# Substitutions in a minibinder against a probable chorismate pyruvate-lyase

The target was a probable chorismate pyruvate-lyase from Gammaproteobacteria.

Target sequence: MYALQPLGYHPKESNWQDYHHFTSSQLPGKVRPWLLDRGSLTQRLIKSSKGQFKVQVLSQQWQRPRLSEATLLGLQHREMAIIREVALLCAGQPWVFARSVIPASSLVGRLRRLRKFNDSSLGEMLFRDPSMRRYPFQIAAIDGQSPQLPASMQASGQLWGRRCRFELAARPIMVSEIFLPDFIP

Starting binder sequence: DDDDDDEAIEEVGSPLLFLLLSWGASVERAMRAYRRFKREVRSGERSMEDAASEALEAAIDLSRRSSR

Folding the sequences together gives this model.
Amino acid sequence: MYALQPLGYHPKESNWQDYHHFTSSQLPGKVRPWLLDRGSLTQRLIKSSKGQFKVQVLSQQWQRPRLSEATLLGLQHREMAIIREVALLCAGQPWVFARSVIPASSLVGRLRRLRKFNDSSLGEMLFRDPSMRRYPFQIAAIDGQSPQLPASMQASGQLWGRRCRFELAARPIMVSEIFLPDFIP
Amino acid sequence: DDDDDDEAIEEVGSPLLFLLLSWGASVERAMRAYRRFKREVRSGERSMEDAASEALEAAIDLSRRSSR
């Protein structure tokens, strides 16, 4: 089945740009402080949920990342990744659709090194300062009908999202969050 | 300065908490792991890399059961 739809063309991906490309007035006031939050977005969501925060797992699959995701992750090939998509439910309402992309090379190598280096004195060789970082956020306006959203979450109009590459022990991981229409901070 | 250290902890902590919640068994376990990460780094008990690696390793274990 070609249903993954490569379609000779990656489906139109949103135009992800470094957050520096946006002025404050271009970002809706409701989501702007959340799009630009350098702290724990998820912890802010939990606080806003007043004790009713839940994670609903929507899917988990081995897939090749989207082209823009592979580029952000620095993958020479579109290698398989474990990809997990969730809804973050705050007070029973889906506020955020989130996607994590962990390339196979990041998952296996990291687990193996962690066990070995936690038991040995060589761990610090692989955990040099550049091996642990967060890259600048990218932000995009998301078409509410975008195939980047599950069918059950598609909406009319425009949504906003952010994504970021992280490196832990020099292994890249990507996380993206899209604020859904029911997001009421 | 100390505020810069807290900011760095939150920068790594943001994706870490998300991964723990997304890939973990429960919100409670994810929050416990996240608070431990922050505590260990702030106290100097572990480096940020080691603390994040420990927490992330725990979160990734769930993915093995779903793959072939």
């Amino acid at each position: 089945m070609y249903a993954l739809q490569p379609l000779g063309y990656h489906p139109k991906e949103s135009n992800w740009q470094d957050y520096h490309h946006f002025t404050s007035s271009q970002l809706p006031g409701k989501v702007r402080p959340w799009l630009l939050d350098r702290g724990s977005l998820t912890q802010r969501l939990i606080k806003s949920s007043k004790g009713q925060f839940k994670v609903q797992v929507l899917s988990q699959q081995w897939q090749r990342p989207r082209l823009s995701e592979a580029t952000l992750l620095g993958l020479q090939h579109r290698e398989m990744a474990i990809i997990r998509e969730v809804a973050l439910l705050c007070a029973g309402q889906p506020w955020v659709f989130a996607r994590s992309v962990i390339p196979a090379s990041s998952l296996v190598g990291r687990l193996r090194r962690l066990r070995k280096f936690n038991d040995s004195s060589l761990g610090e060789m692989l955990f040099r300062d550049p091996s642990m970082r967060r890259y600048p956020f990218q932000i995009a306006a998301i078409d509410g009908q975008s195939p980047q959203l599950p069918a059950s979450m598609q909406a009319s109009g425009q949504l906003w999202g952010r994504r970021c590459r992280f490196e832990l022990a020099a292994r890249p991981i990507m996380v993206s969050e899209i604020f859904l229409p029911d997001f009421i901070p | 300065d100390d505020d810069d250290d807290d900011e760095a902890i939150e920068e790594v902590g943001s994706p870490l908490l998300f991964l723990l919640l997304s890939w973990g068994a429960s919100v409670e376990r994810a929050m416990r792991a996240y608070r431990r990460f922050k505590r260990e780094v702030r106290s100097g008990e572990r480096s940020m890399e080691d603390a994040a690696s420990e927490a992330l390793e725990a979160a990734i274990d769930l993915s093995r059961r779903s793959s072939r």

All structures and effects on binding were computed, not measured, and may be mistaken.

## 1. S14G and P15V

The first step altered helix 1 of the binder, where S14 grazed target G39, L41 and R162, and P15 rested against target F166. The modelled interaction got stronger, and the variant became the parent sequence for further substitutions.

The binder settled into a different position, with G14 brushing target S40 and V15 still against F166. Binder E7 gained a salt bridge to target R134, while binder W23 lost contact with target Q60 and I82. Removing a proline may have regularized the helix, but neither substitution was tested alone.

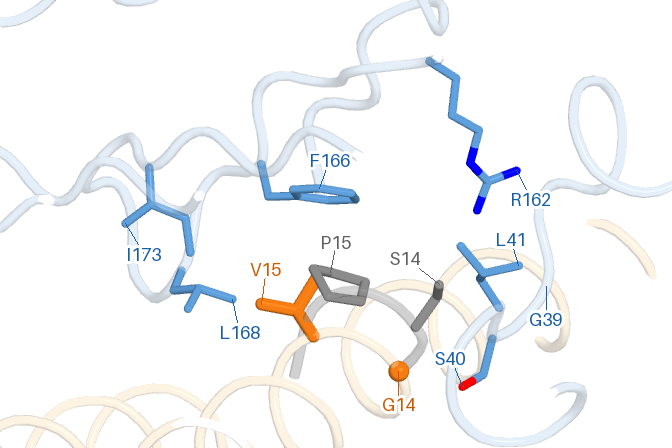
S14G and P15V near target S40 and F166, with old side chains in gray, new ones in orange and target residues in blue. Here and below, any dashes link polar atoms that lie close in one sampled model; the text counts only contacts that most of the models share.

## 2. V15F, F18Y and L56M

Binder V15 lay against target F166, F18 against target V86, A98 and V175, and L56 against target L168. The triple variant scored far below the parent sequence and was dropped.

F15 and M56 both reached target I173, but Y18 lost V86, and the binder moved, breaking its E7 salt bridge to target R134. Added bulk, or a hydroxyl in a nonpolar pocket, may have displaced the helix.

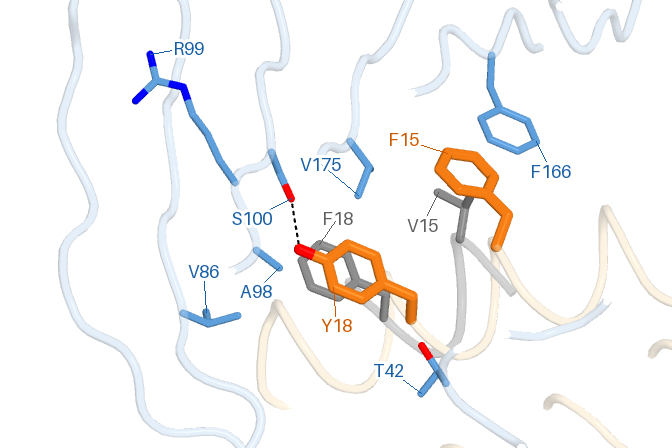
V15F and F18Y with target V86, A98, F166 and V175.

## 3. G14Q and S66Y

Both binder residues made only glancing contact, G14 with target S40 and S66, in helix 3, with target R84. The modelled interaction became much weaker, so the parent sequence stood.

The variant could not be placed reliably on the target. Either larger side chain may have lacked room.

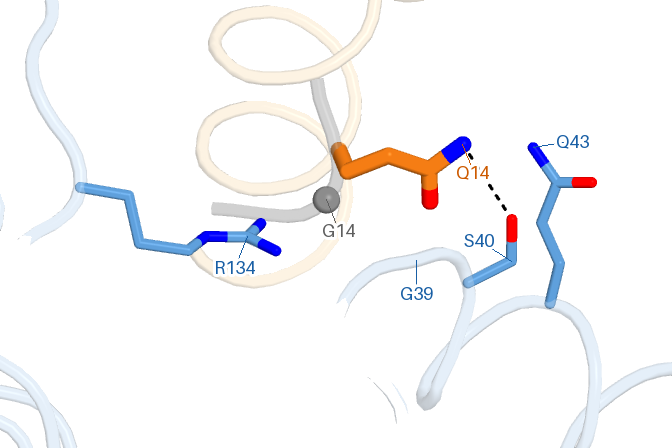
G14Q with target G39, S40 and Q43.

## 4. E11D and L17A

In helix 1, binder E11 formed salt bridges with target R38 and R134 and touched F166, while binder L17 leaned on target T42 and Q43. Shortening both gave a variant that scored far below the parent sequence and was discarded.

No dependable binding geometry emerged. Aspartate may have fallen short of the arginines, and alanine would have covered less of the target helix.

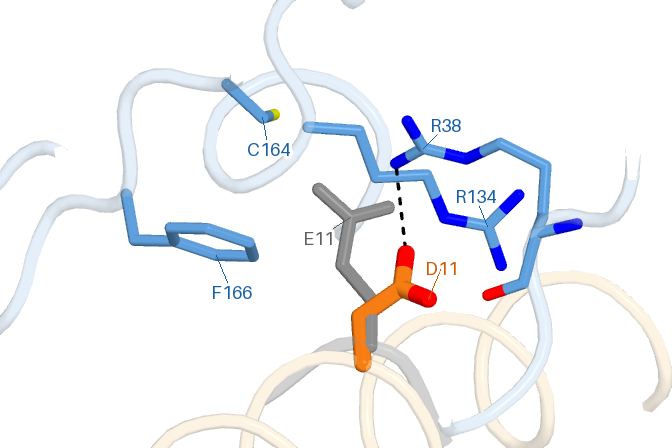
E11D with target R38, R134 and F166.

## 5. L17Q, S47Y and I60F

Binder L17 contacted target T42 and Q43, the loop residue S47 had no persistent partner, and I60 in helix 3 met target L107. With these substitutions the modelled interaction was far weaker, and none was kept.

The position of the binder became uncertain. Loss of nonpolar character at 17 was one plausible cause, and crowding by the new rings another.

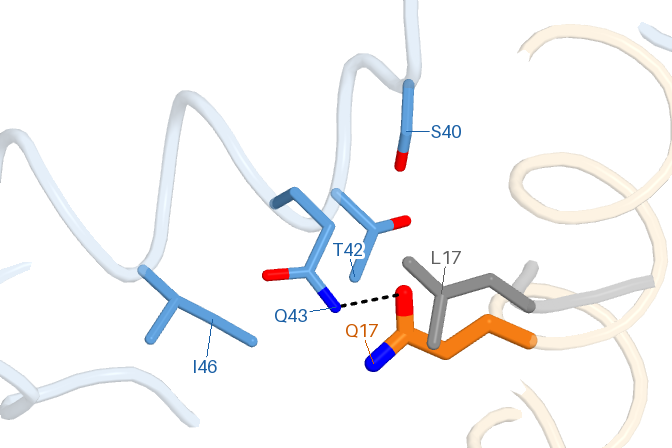
L17Q with target T42, Q43 and I46.

## 6. W23F

Binder W23, in helix 1, hydrogen-bonded to target Q60 and lay against target R84 and I102. Phenylalanine strengthened the modelled interaction and entered the parent sequence.

F23 gave up the hydrogen bond but kept R84 and I102 and added target I82. Elsewhere, binder M48 met target M132, and binder E57 formed a salt bridge with target R171. The smaller, wholly nonpolar ring probably fitted better between the isoleucines.

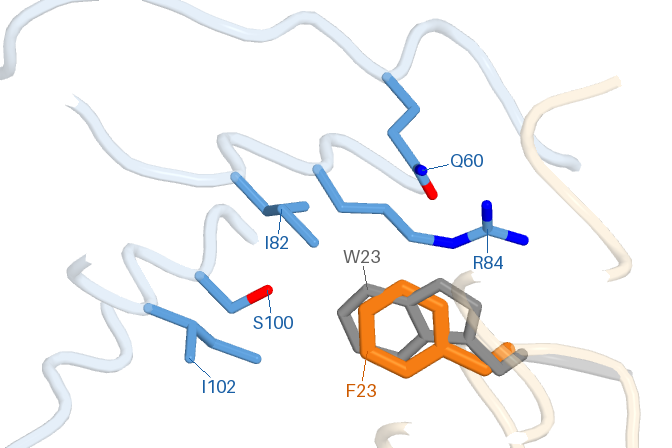
W23F with target Q60, I82, R84 and I102.

## 7. M48L

Binder M48, in helix 3, rested against M132 in a target loop. Although chemically conservative, the substitution scored far below the parent sequence, and methionine stayed.

L48 made no lasting contact with the target, and binder L19 lost target I173. The shorter, branched leucine probably lacked the reach and flexibility of methionine.

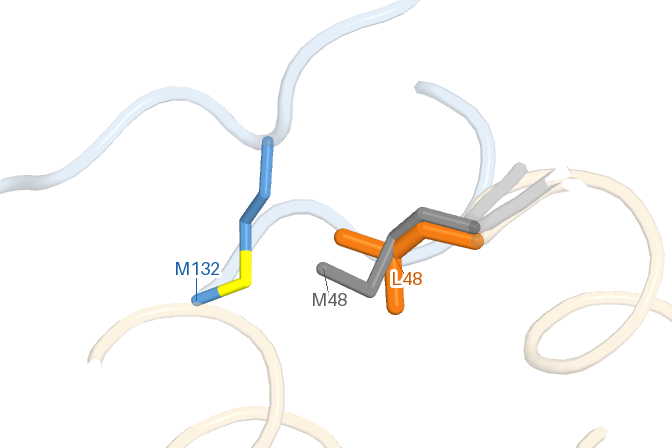
M48L with target M132.

## 8. Y34D, A52E and S67M

Binder Y34, in helix 2, lay against target Q43. In helix 3, A52 had no consistent partner and S67 skimmed target Q60. The modelled interaction weakened sharply, and the variant was set aside.

No reliable complex was obtained. A52E may have forced a charge into a tight space near target L168, although the step did not separate the substitutions.

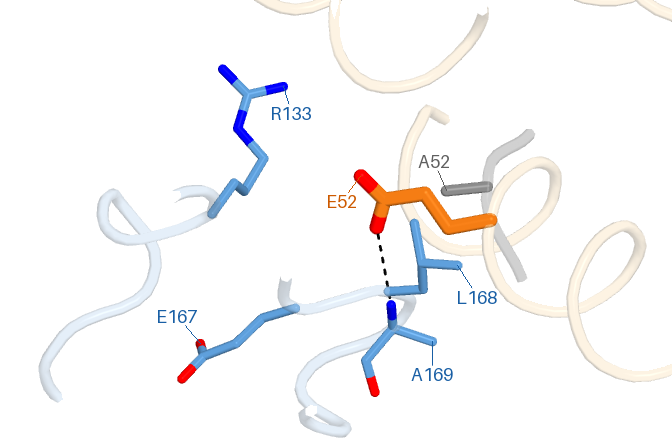
A52E with target E167, L168 and A169.

## 9. E57D and S67M

Binder E57 formed a salt bridge with target R171, and binder S67 lightly touched target Q60. This pair scored above the parent sequence, and both were carried forward.

D57 preserved the bridge, M67 made fuller contact with Q60, and binder E49 engaged target S131 and M132. A shorter acid might hold the bridge with less freedom of motion, while methionine offered more surface than serine. S67M alone was therefore unlikely to explain step 8.

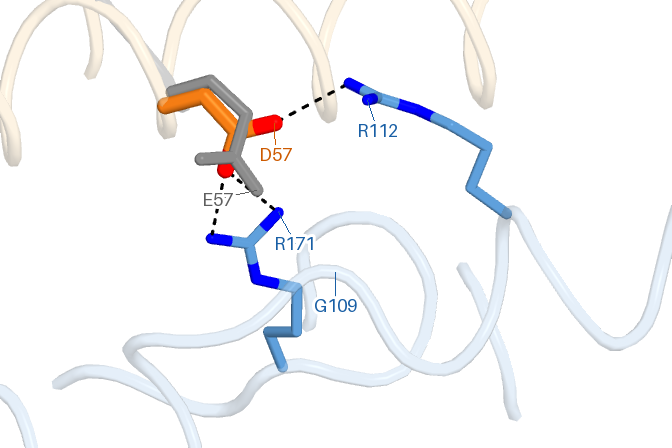
E57D with target R112 and R171.

## 10. L17F, L21V and Y34D

Binder L17 touched target T42 and Q43, L21 touched target F53, and Y34 lay across target S40 and Q43. A stronger modelled interaction resulted, and all three substitutions joined the parent sequence.

F17 extended to target I46, V21 contacted target V55, and D34 hydrogen-bonded to Q43. Binder F18 also reached target L88, and binder V27 met F53. A larger residue at 17 and a smaller one at 21 may have complemented each other. With Y34D tolerated here, A52E became the main suspect for step 8.

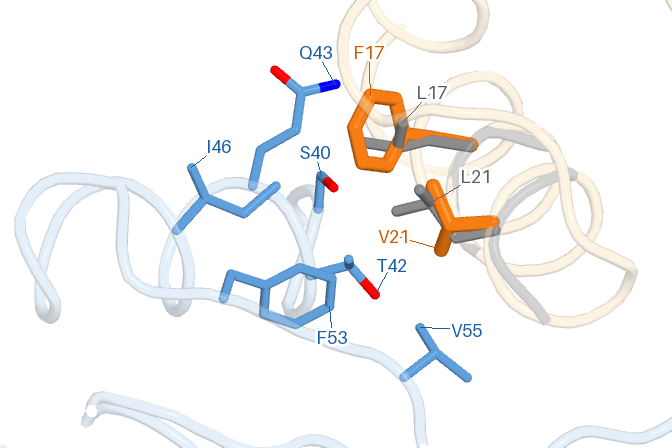
L17F and L21V with target T42, Q43, I46, F53 and V55.

## 11. D34E

Binder D34 hydrogen-bonded to target Q43. Lengthening it by one methylene made the modelled interaction weaker, so aspartate was retained.

E34 kept that bond, but binder A8, F18 and S22 lost contacts with target R134, V86 and R84, respectively. Accommodating the longer side chain may have nudged helix 1 out of place.

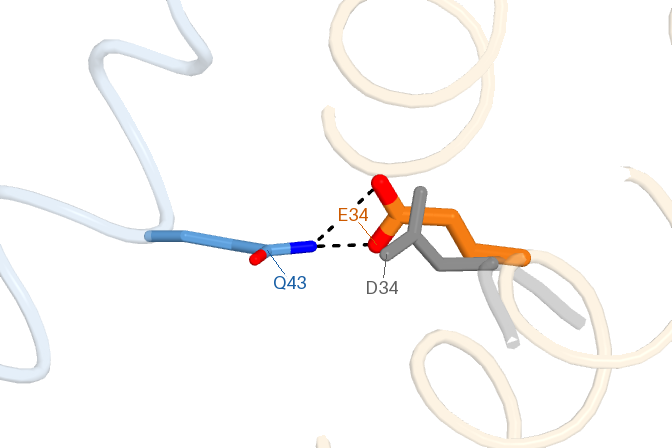
D34E with target Q43.

## 12. G14L and L56A

Binder G14 just brushed target S40, whereas binder L56 sat against target L168 and R171. The variant fell far below the parent sequence in score and was not adopted.

Its placement on the target was unresolved. As in step 3, a large residue at 14 may have obstructed close approach, and alanine at 56 would have removed nonpolar contact.

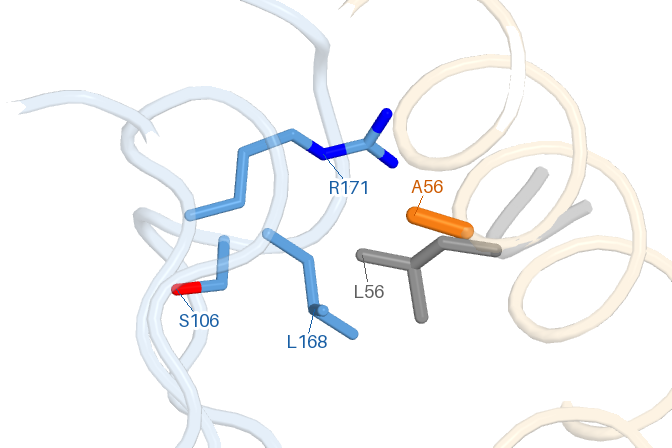
L56A, superimposed on the earlier design's pose, with target S106, L168 and R171.

## 13. E49Q and D57Y

Binder E49 hydrogen-bonded to target S131 and touched M132 and A169, while binder D57 paired with target R171. Replacing both acids left the modelled interaction much weaker, and the parent sequence was unchanged.

Q49 moved to target F127, and Y57 lay against target R110, hydrogen-bonding to its backbone. The R171 salt bridge disappeared, as did a hydrogen bond from binder S53 to the same arginine. Helix 3 had probably lost an anchor.

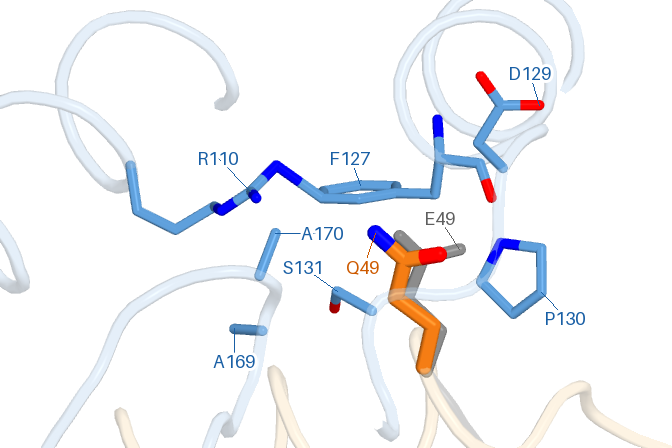
E49Q with target F127, S131 and A169.

## 14. V21A, F23Y and S66A

Binder V21 contacted target V55, F23 met target R84 and I102, and S66 now hydrogen-bonded to target Q60 and R84. Together the substitutions scored far below the parent sequence and were rejected.

The model gave no trustworthy arrangement of the chains. Reduced packing at 21, a hydroxyl among nonpolar residues at 23, or lost hydrogen bonding at 66 could each have contributed.

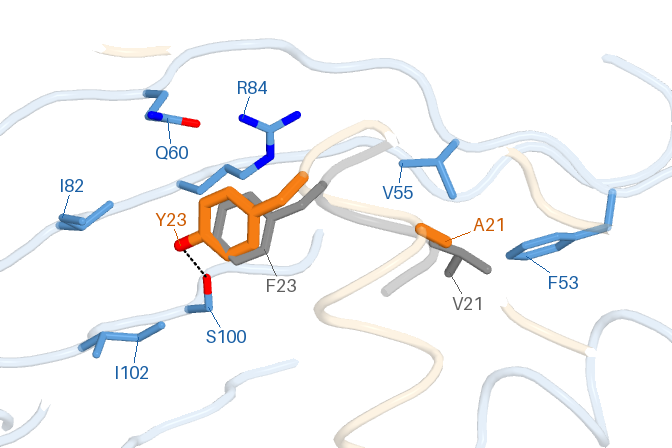
V21A and F23Y with target V55, I82, R84 and I102.

## 15. E49A

Binder E49 hydrogen-bonded to target S131 and lay against M132 and A169. With alanine, the modelled interaction was essentially unchanged, and the parent sequence was kept.

A49 lost the hydrogen bond but held both other contacts, and binder D57 gained a salt bridge to target R112. The charge at 49 thus appeared dispensable, pointing to D57Y as the likelier liability in step 13.

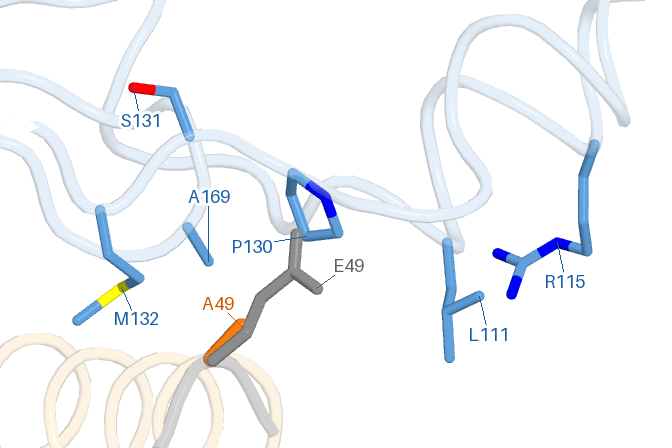
E49A with target S131, M132 and A169.

## The final design and what the predictions favored

The best design, from step 10, carried S14G, P15V, L17F, L21V, W23F, Y34D, E57D and S67M. Its modelled interaction was far stronger than that of the starting binder, and its interface was predicted with confidence.

Final binder sequence: DDDDDDEAIEEVGGVLFFLLVSFGASVERAMRADRRFKREVRSGERSMEDAASEALDAAIDLSRRSMR

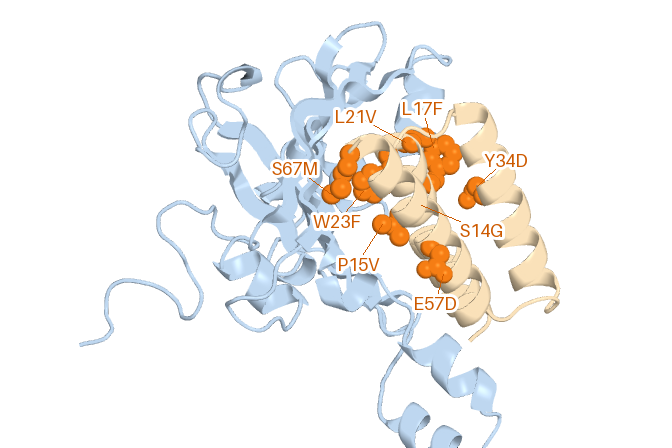
The final complex, with the target in pale blue, the binder in pale orange and side chains that differ from the start as orange spheres.

The predictions favored a closely fitted nonpolar face on binder helix 1. Phenylalanines at 17, 18 and 23 covered the target patches around I46, V86 and I102, respectively, while valines at 15 and 21 met target F166 and V55. On helix 3, methionine at 48 suited target M132, and leucine at 56 covered target L168.

Around this core, the favored design placed acids opposite target arginines, with binder E11 facing R38 and R134, and binder D57 facing R171. Short polar binder residues supplied hydrogen bonds, D34 to target Q43 and S66 to target Q60 and R84. Binder position 49 needed no charge.

Single substitutions argued against leucine at binder position 48, tryptophan at 23 and glutamate at 34. Less certainly, because they were tested only in combination, the predictions disfavored bulk at 14, small or polar residues at 17, tyrosine at 18 or 23, a charge at 52 and loss of the acid at 57.